Side-chain swaps in a minibinder against UPF0122 protein GXZ98_07900

The target is UPF0122 protein GXZ98_07900 from Bacillota.

Target sequence: MENVVWMGLLYDFYGGLLTPKQQRVFGLYYLDNLSLAEIAEEEGTTRQAVHDLLQRTERLLAGWESKLGLVARYLQELEAVKEVKEAVEDLDRLRPADEQVVRGLARVRAALTRLFSVLELGSEEGPGTKTRELEVKSGDKGSGR

Starting binder: MSLLEEVLEVARRNAALGVRLAETGDSSFDEEEYERAHSRFARAASRYIDNGDDEEALLDAFRAFRQLLDRYERNQ

Predicted structure:
Amino acid sequence: MENVVWMGLLYDFYGGLLTPKQQRVFGLYYLDNLSLAEIAEEEGTTRQAVHDLLQRTERLLAGWESKLGLVARYLQELEAVKEVKEAVEDLDRLRPADEQVVRGLARVRAALTRLFSVLELGSEEGPGTKTRELEVKSGDKGSGR
Amino acid sequence: MSLLEEVLEVARRNAALGVRLAETGDSSFDEEEYERAHSRFARAASRYIDNGDDEEALLDAFRAFRQLLDRYERNQ
């Protein structure tokens, strides 16, 4: 998993435990893709101070995940649901003719749809963000700077 | 729900409430009080992660923060 995606997930689950300054600087770096130098300029500080703050923020987020494991659990649940979905799709490709089998597969698909909805609602995101993949601005990262 | 999950729930509730109160222009909203309580709570959470044994300080900050949130919600 890309580091930016992982950090976004940690922030979605644990960002409320950060100070307002940590939240702002994290957002500028990971969500808005500003470089350390650009953030330092906006915050009226040094590039090293921004780097140190981000490192501490990342450590705190990882520490909470170490104790609660909410991101790991979410990802495991998503993976399990994806595996079941793939198995159902494999069975559908066999084109079963038995009406009981066809109805059973339809019931499983409906249950999977409900389960995906529950997993996205459990993220505590607002309704307007719950169906989207974590928005990672791929190609616009400040990596290498 | 464990204590740590309750602490996290309050932190999330606070973020949503604080933004809403500030945007609506609620005259009872004291932004300075809110920022102090949030920062105290966040620092206590940070120390808990670093030290592992500072649960009492976390509980004190949690109670103060929760009490603030409950007050703002009653004034709705």

All structures and effects described here are model predictions, plausible but untested by experiment.

The first variant is A11F + I49L. Binder A11 sits against target G16 and L17, and binder I49 against target G63, W64 and K67. Predicted binding is reduced, and the model finds no dependable docking. A phenyl ring may be too large for the space beside G16, though leucine's different branching could also matter.

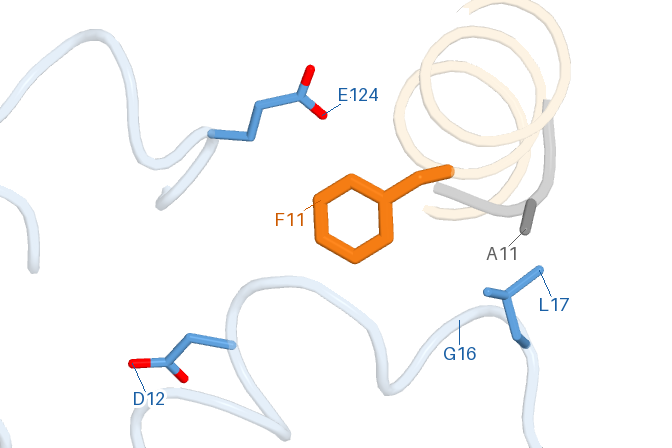
A11F overlaid on the earlier pose near target G16 and L17, with the old side chain gray, the new one orange and target residues blue. These views use one predicted model apiece and draw its polar contacts as dashes; the text goes by what most predictions agree on, which may be fewer bonds.

Next comes H38S + A42I + A45Y, all on binder helix 2. H38 hydrogen-bonds to the backbone of target L18 and touches P20, A42 meets target L18 and T19, and A45 meets target W64. This ranks worse, with its placement uncertain. Enlarging two contacting alanines could push the helix away, and serine may not reach histidine's partner.

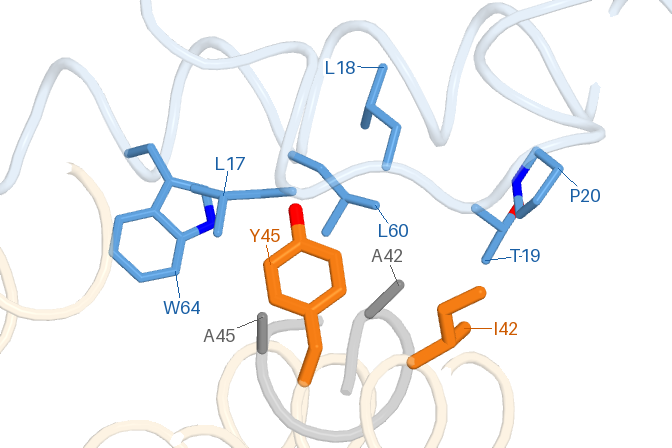
A42I and A45Y overlaid on the earlier pose, by target L18, T19 and W64.

In L4I + E35W + I49Y, binder L4 starts against target W64, K67 and L68, E35 grazes target P20, and I49 shares W64 and K67 with L4. The modelled interaction gets much weaker. No reliable complex emerges, so crowding by the new aromatic rings is only a guess.

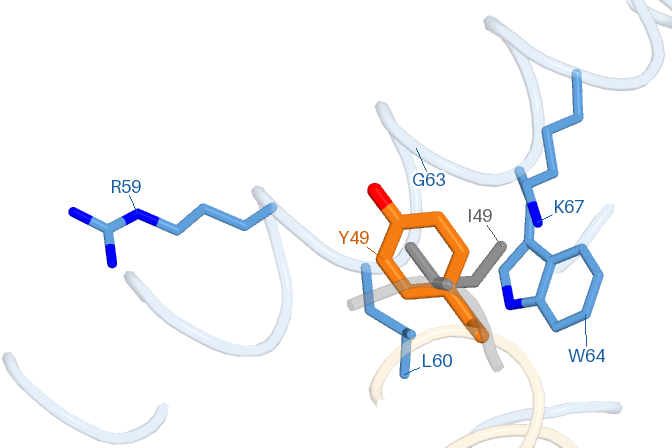
I49Y with target G63, W64 and K67.

E9Q + R12W + A42L changes binder E9, which has no lasting contact, R12, which hydrogen-bonds to the backbone of target F13 and touches E124, and A42, beside target L18 and T19. It is a poorer predicted binder, without a settled pose. Losing arginine's hydrogen bond or putting bulk at 42 could each explain that.

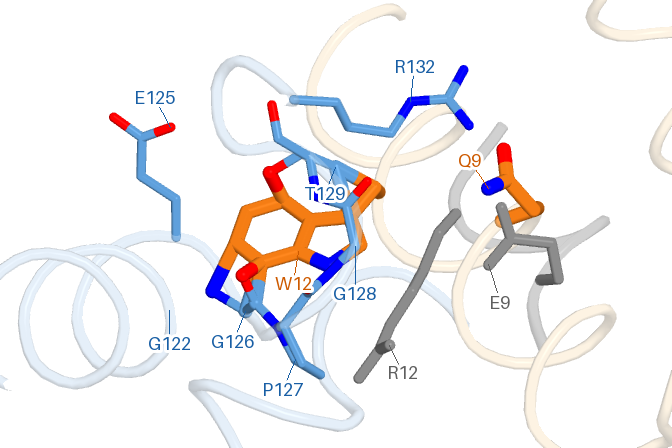
R12W and E9Q near target E125, G126 and P127.

S28G + S46H + D50M alters a noncontacting binder loop residue and two partners of target R56: S46 hydrogen-bonds to it while touching L60, and D50 forms a salt bridge with it. Predicted binding is improved, making this the running best. The binder shifts, with H46 hydrogen-bonding to target W64. M50 lies against target G63, W64 and K67, and its backbone hydrogen-bonds to K67. Binder N14 gains a hydrogen bond to the target G16 backbone and I49 reaches target L68, while L4 leaves W64 and K67 and L8 leaves target Y14. Covering this largely nonpolar patch may be worth more than an exposed salt bridge, although no swap is isolated.

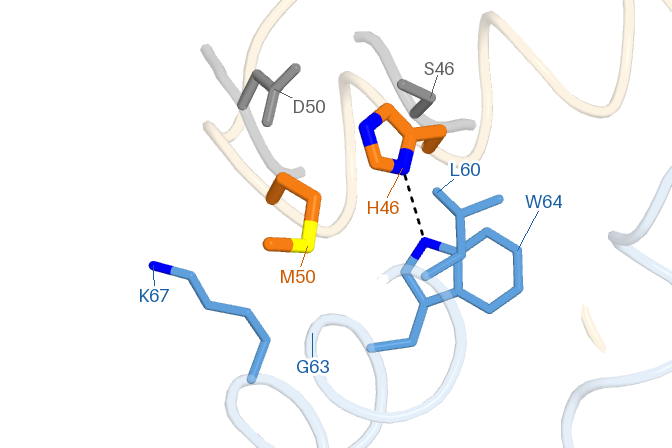
D50M and S46H by target G63, W64 and K67, with the old binder overlaid on the new pose.

On that background, A11G + S39T removes the binder methyl group lying against target G16 and L17 and changes a serine with no regular contact. The variant ranks worse. G11 only brushes G16, and T39 gains nothing. Lost packing may contribute, as may the lower helix preference of both new residues.

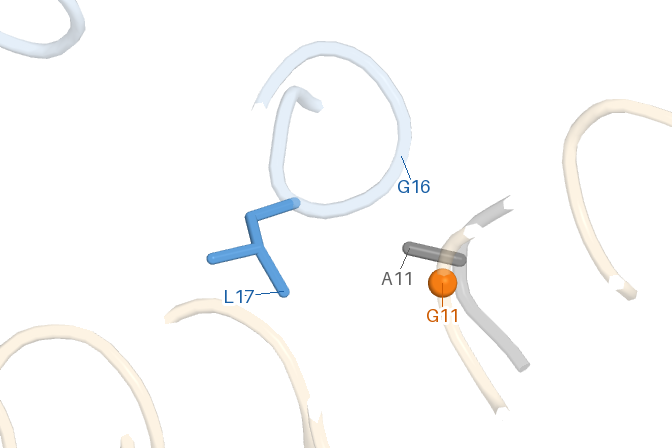
A11G beside target G16 and L17.

L4E + L8Y replaces two leucines on binder helix 1, which now rest on target L68 and L70 respectively. Predicted binding falls sharply, and the docking becomes unreliable. These were leucine-to-leucine contacts, probably ill suited to a charged glutamate or a larger, hydroxyl-bearing ring.

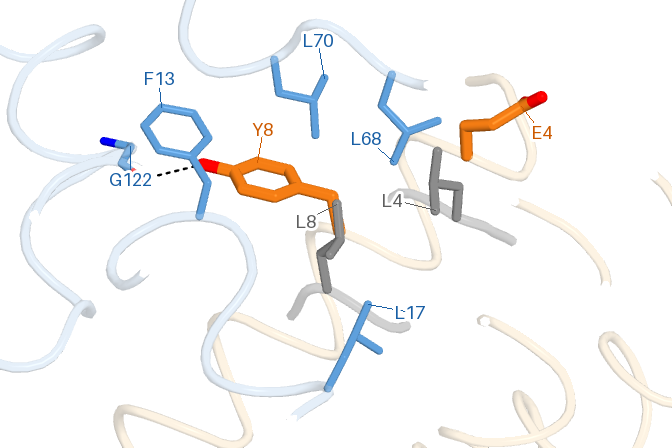
L8Y and L4E near target L17, L68 and L70.

With R12D + V19M + R20I, binder R12 starts against target G126 and P127, V19 skims target K130, and R20 has no consistent partner. The result is a far poorer predicted binder that the model cannot place with confidence. Two positive charges are lost and a negative one added near target E124 and E125, so repulsion is one possibility.

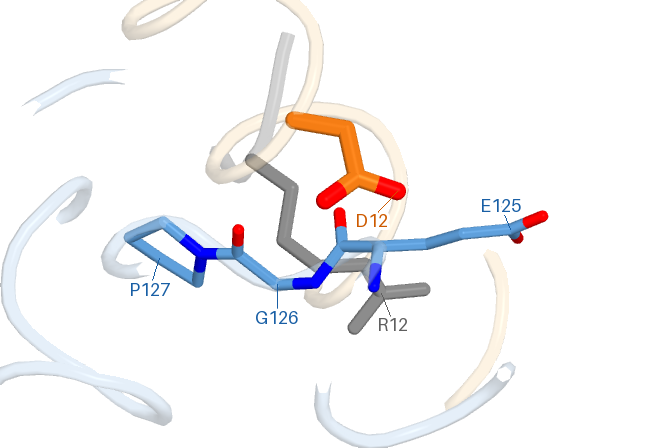
R12D overlaid on the earlier pose, near target E125, G126 and P127.

The next variant is L4V + A42S + M50I. Binder L4 touches target L68, A42 just reaches target L17, and M50 spans target G63, W64 and K67. The modelled interaction gets weaker. V4 keeps L68 and S42 adds a hydrogen bond to the L17 backbone, but I50 loses both the packing and the hydrogen bond with K67. Methionine's long, flexible chain may suit this site better than a branched one.

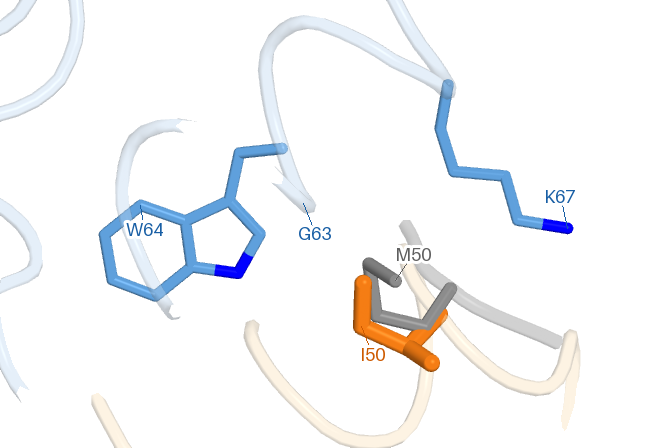
M50I against target G63, W64 and K67.

H38F + F41S + H46I changes three binder contacts. H38 hydrogen-bonds to the backbone of target G16 and L18, F41 rests on target L17, and H46 hydrogen-bonds to target W64. It ranks far worse, with no trustworthy pose. The side chains at 38 and 46 can no longer hydrogen-bond, and serine offers L17 little nonpolar cover, so several causes are plausible.

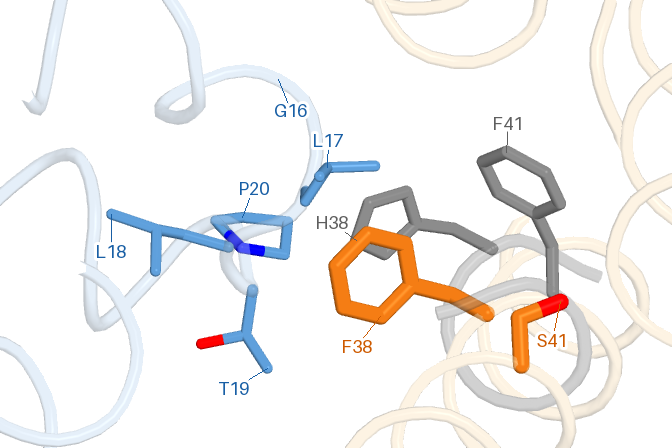
H38F and F41S along target G16 through P20.

A11K + R20A swaps the binder alanine facing target G16 and L17, plus the noncontacting R20. Predicted binding is greatly reduced, and no clear docking remains. As with phenylalanine, lysine may be too big for position 11, and its charge would be costly to bury.

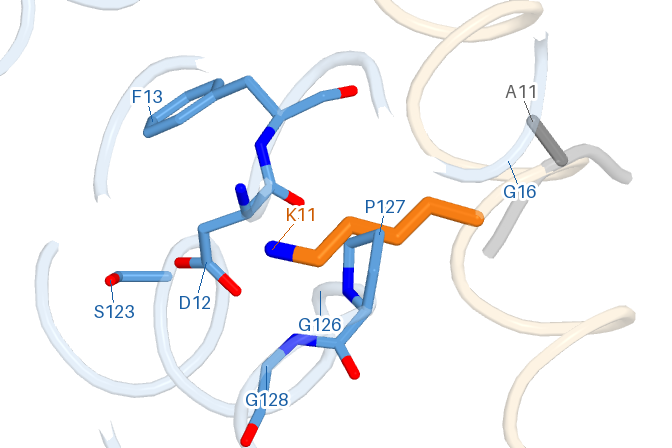
A11K overlaid on the earlier pose, near target D12, F13 and G16.

In R12Y + I49R, the outgoing binder arginine touches target G126 and P127, and the isoleucine sits among target W64, K67 and L68. The modelled interaction becomes much weaker and its geometry uncertain. Arginine at 49 would bring positive charge into a greasy site next to K67, though the swap at 12 may share responsibility.

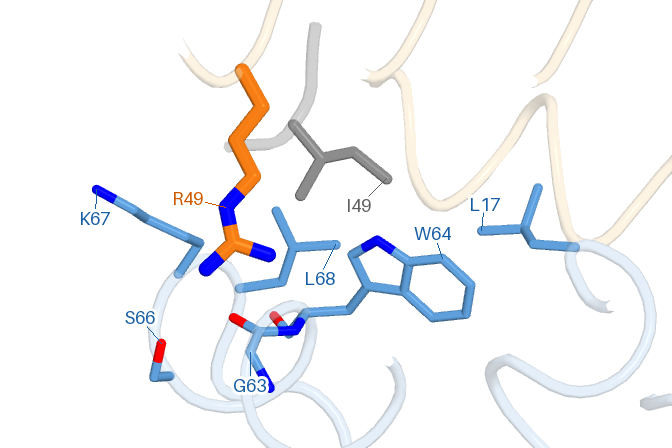
I49R overlaid on the earlier pose, among target W64, K67 and L68.

H38K + I49Y revisits that isoleucine, along with the binder histidine bonded to the backbone of target G16 and L18. This is a much poorer predicted binder, lacking a convincing pose. Both variants containing Y49 fare badly, which hints that the ring does not fit, but lysine may also sit awkwardly against the target loop.

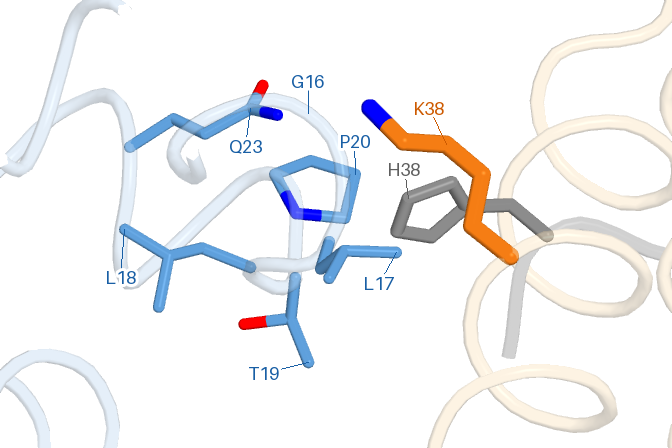
H38K overlaid on the earlier pose, by target G16, L18 and T19.

A11G + H38A + A42S acts on three binder residues around target G16 to T19: A11 touches G16 and L17, H38 bonds to the backbone and touches T19, and A42 grazes L17. Predicted binding is improved, and this becomes the running best. The binder shifts again. A38 and E35 meet target P20, H46 reaches target L60, and S42 hydrogen-bonds to the L17 backbone while touching T19. G11 makes only faint contact. Trimming side chains may let the helices settle closer, with serine taking over the backbone bonding. A11G and A42S each appeared in poorer variants earlier, so the combination seems to matter.

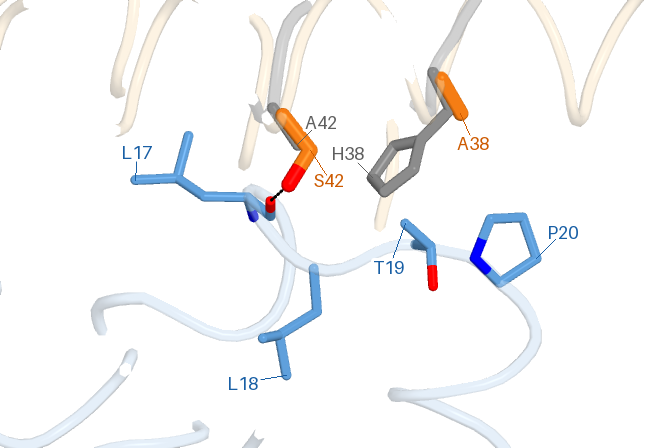
H38A and A42S by target L17 through P20, with the old binder overlaid on the new pose.

From there, H46D + F62L replaces the binder histidine that touches target L60 and hydrogen-bonds to W64, and a helix 3 phenylalanine with no regular target contact. It ranks better and takes over as the running best. D46 still packs against and hydrogen-bonds to W64, without the L60 contact, and L62 stays off the target. A carboxylate may be a better acceptor for tryptophan's ring NH, but L62 could also help through the binder's own packing.

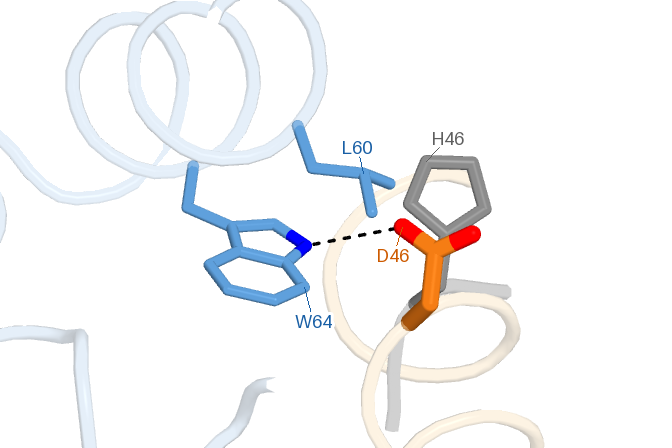
H46D with target L60 and W64.

V10L + S27P + F41W changes two noncontacting binder residues and the phenylalanine resting on target L17. Predicted binding is reduced. W41 still meets L17, and L10 and P27 gain no partners, so the contacts do not explain the decline.

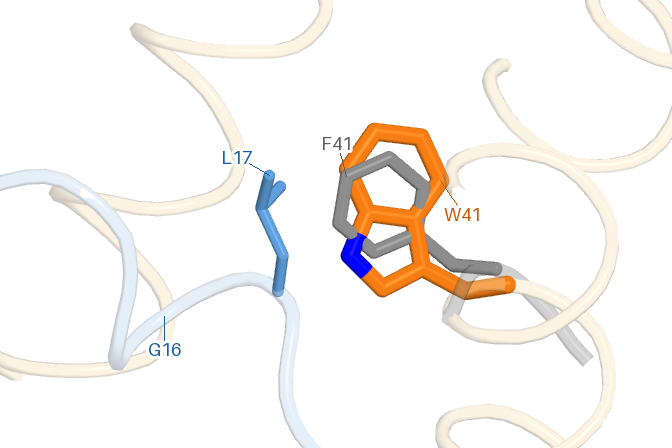
F41W beside target G16 and L17.

In G11A + N14T + S42W, binder G11 lightly touches target G16 and L17, while N14 and S42 hydrogen-bond to the backbone of G16 and L17 respectively. The modelled interaction gets far weaker, and the binder has no assured placement. Both hydrogen bonds are probably lost, and tryptophan fits the pattern of bulky residues at 42 appearing only in poorer variants.

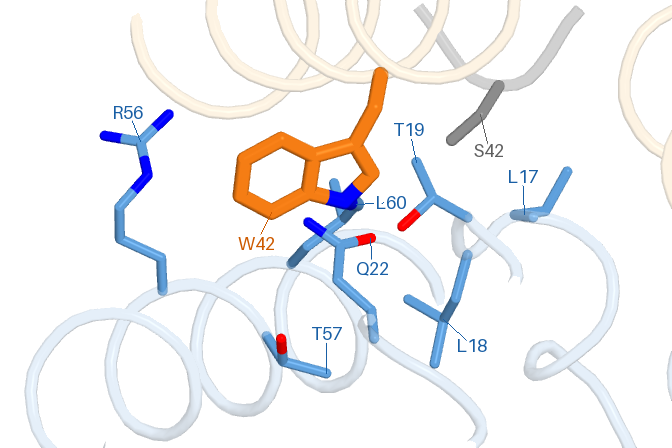
S42W near target L17, L18 and T19.

A15L + A37V + N75S alters binder A15, which brushes target G16, and two residues without lasting contacts. Predicted binding is essentially unchanged, so the running best stays. L15 reaches target Y11, G15 and G16, and binder V7 picks up target L17. There is evidently room for leucine at 15, but the added contact brings no net gain in this combination.

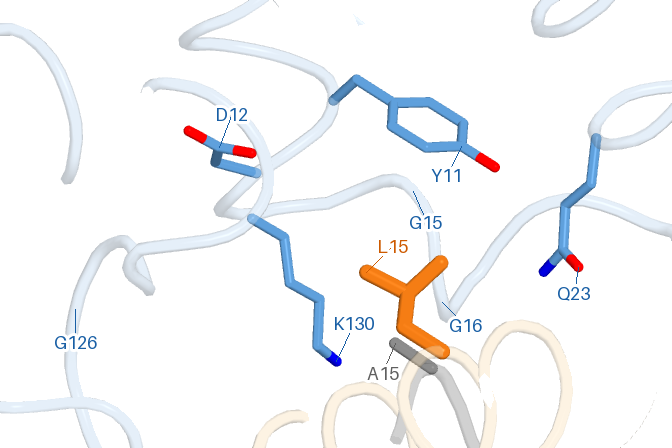
A15L near target Y11, G15 and G16.

The best design overall carries A11G + S28G + H38A + A42S + H46D + D50M + F62L relative to the start. It ranks far better than the starting binder, and its interface is predicted with confidence.

Final binder: MSLLEEVLEVGRRNAALGVRLAETGDSGFDEEEYERAASRFSRAADRYIMNGDDEEALLDALRAFRQLLDRYERNQ

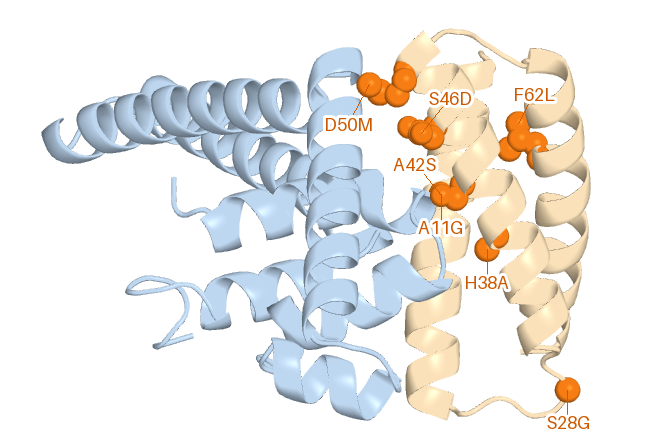
The final complex, with the target pale blue, the binder pale orange and side chains that differ from the start as orange spheres.

The predictions favor a binder that covers two areas of this target. On the patch formed by target G63, W64, K67, L68 and L70, they favor aliphatic side chains: leucines at binder 4 and 8, isoleucine at 49 and a long methionine at 50. A hydrogen-bonding partner for target W64 belongs at binder 46, where aspartate is in the best design. The starting salt bridge to target R56 appears dispensable.

Along target G16 to P20, the preference is for a close fit with hydrogen bonds to the backbone, supplied by binder N14 and S42. Small residues at binder 11, 38 and 42 work together here, while F41 covers target L17 and binder Y34, E35 and A38 meet target P20.

The predictions argue against bulk at binder 11 or 42, charge at 4 or 49, and tyrosine at 8 or 49. Every variant replacing binder R12 also ranks lower, although it is not among the final design's main contacts. Since the swaps all come in groups, these preferences are inferences from combinations.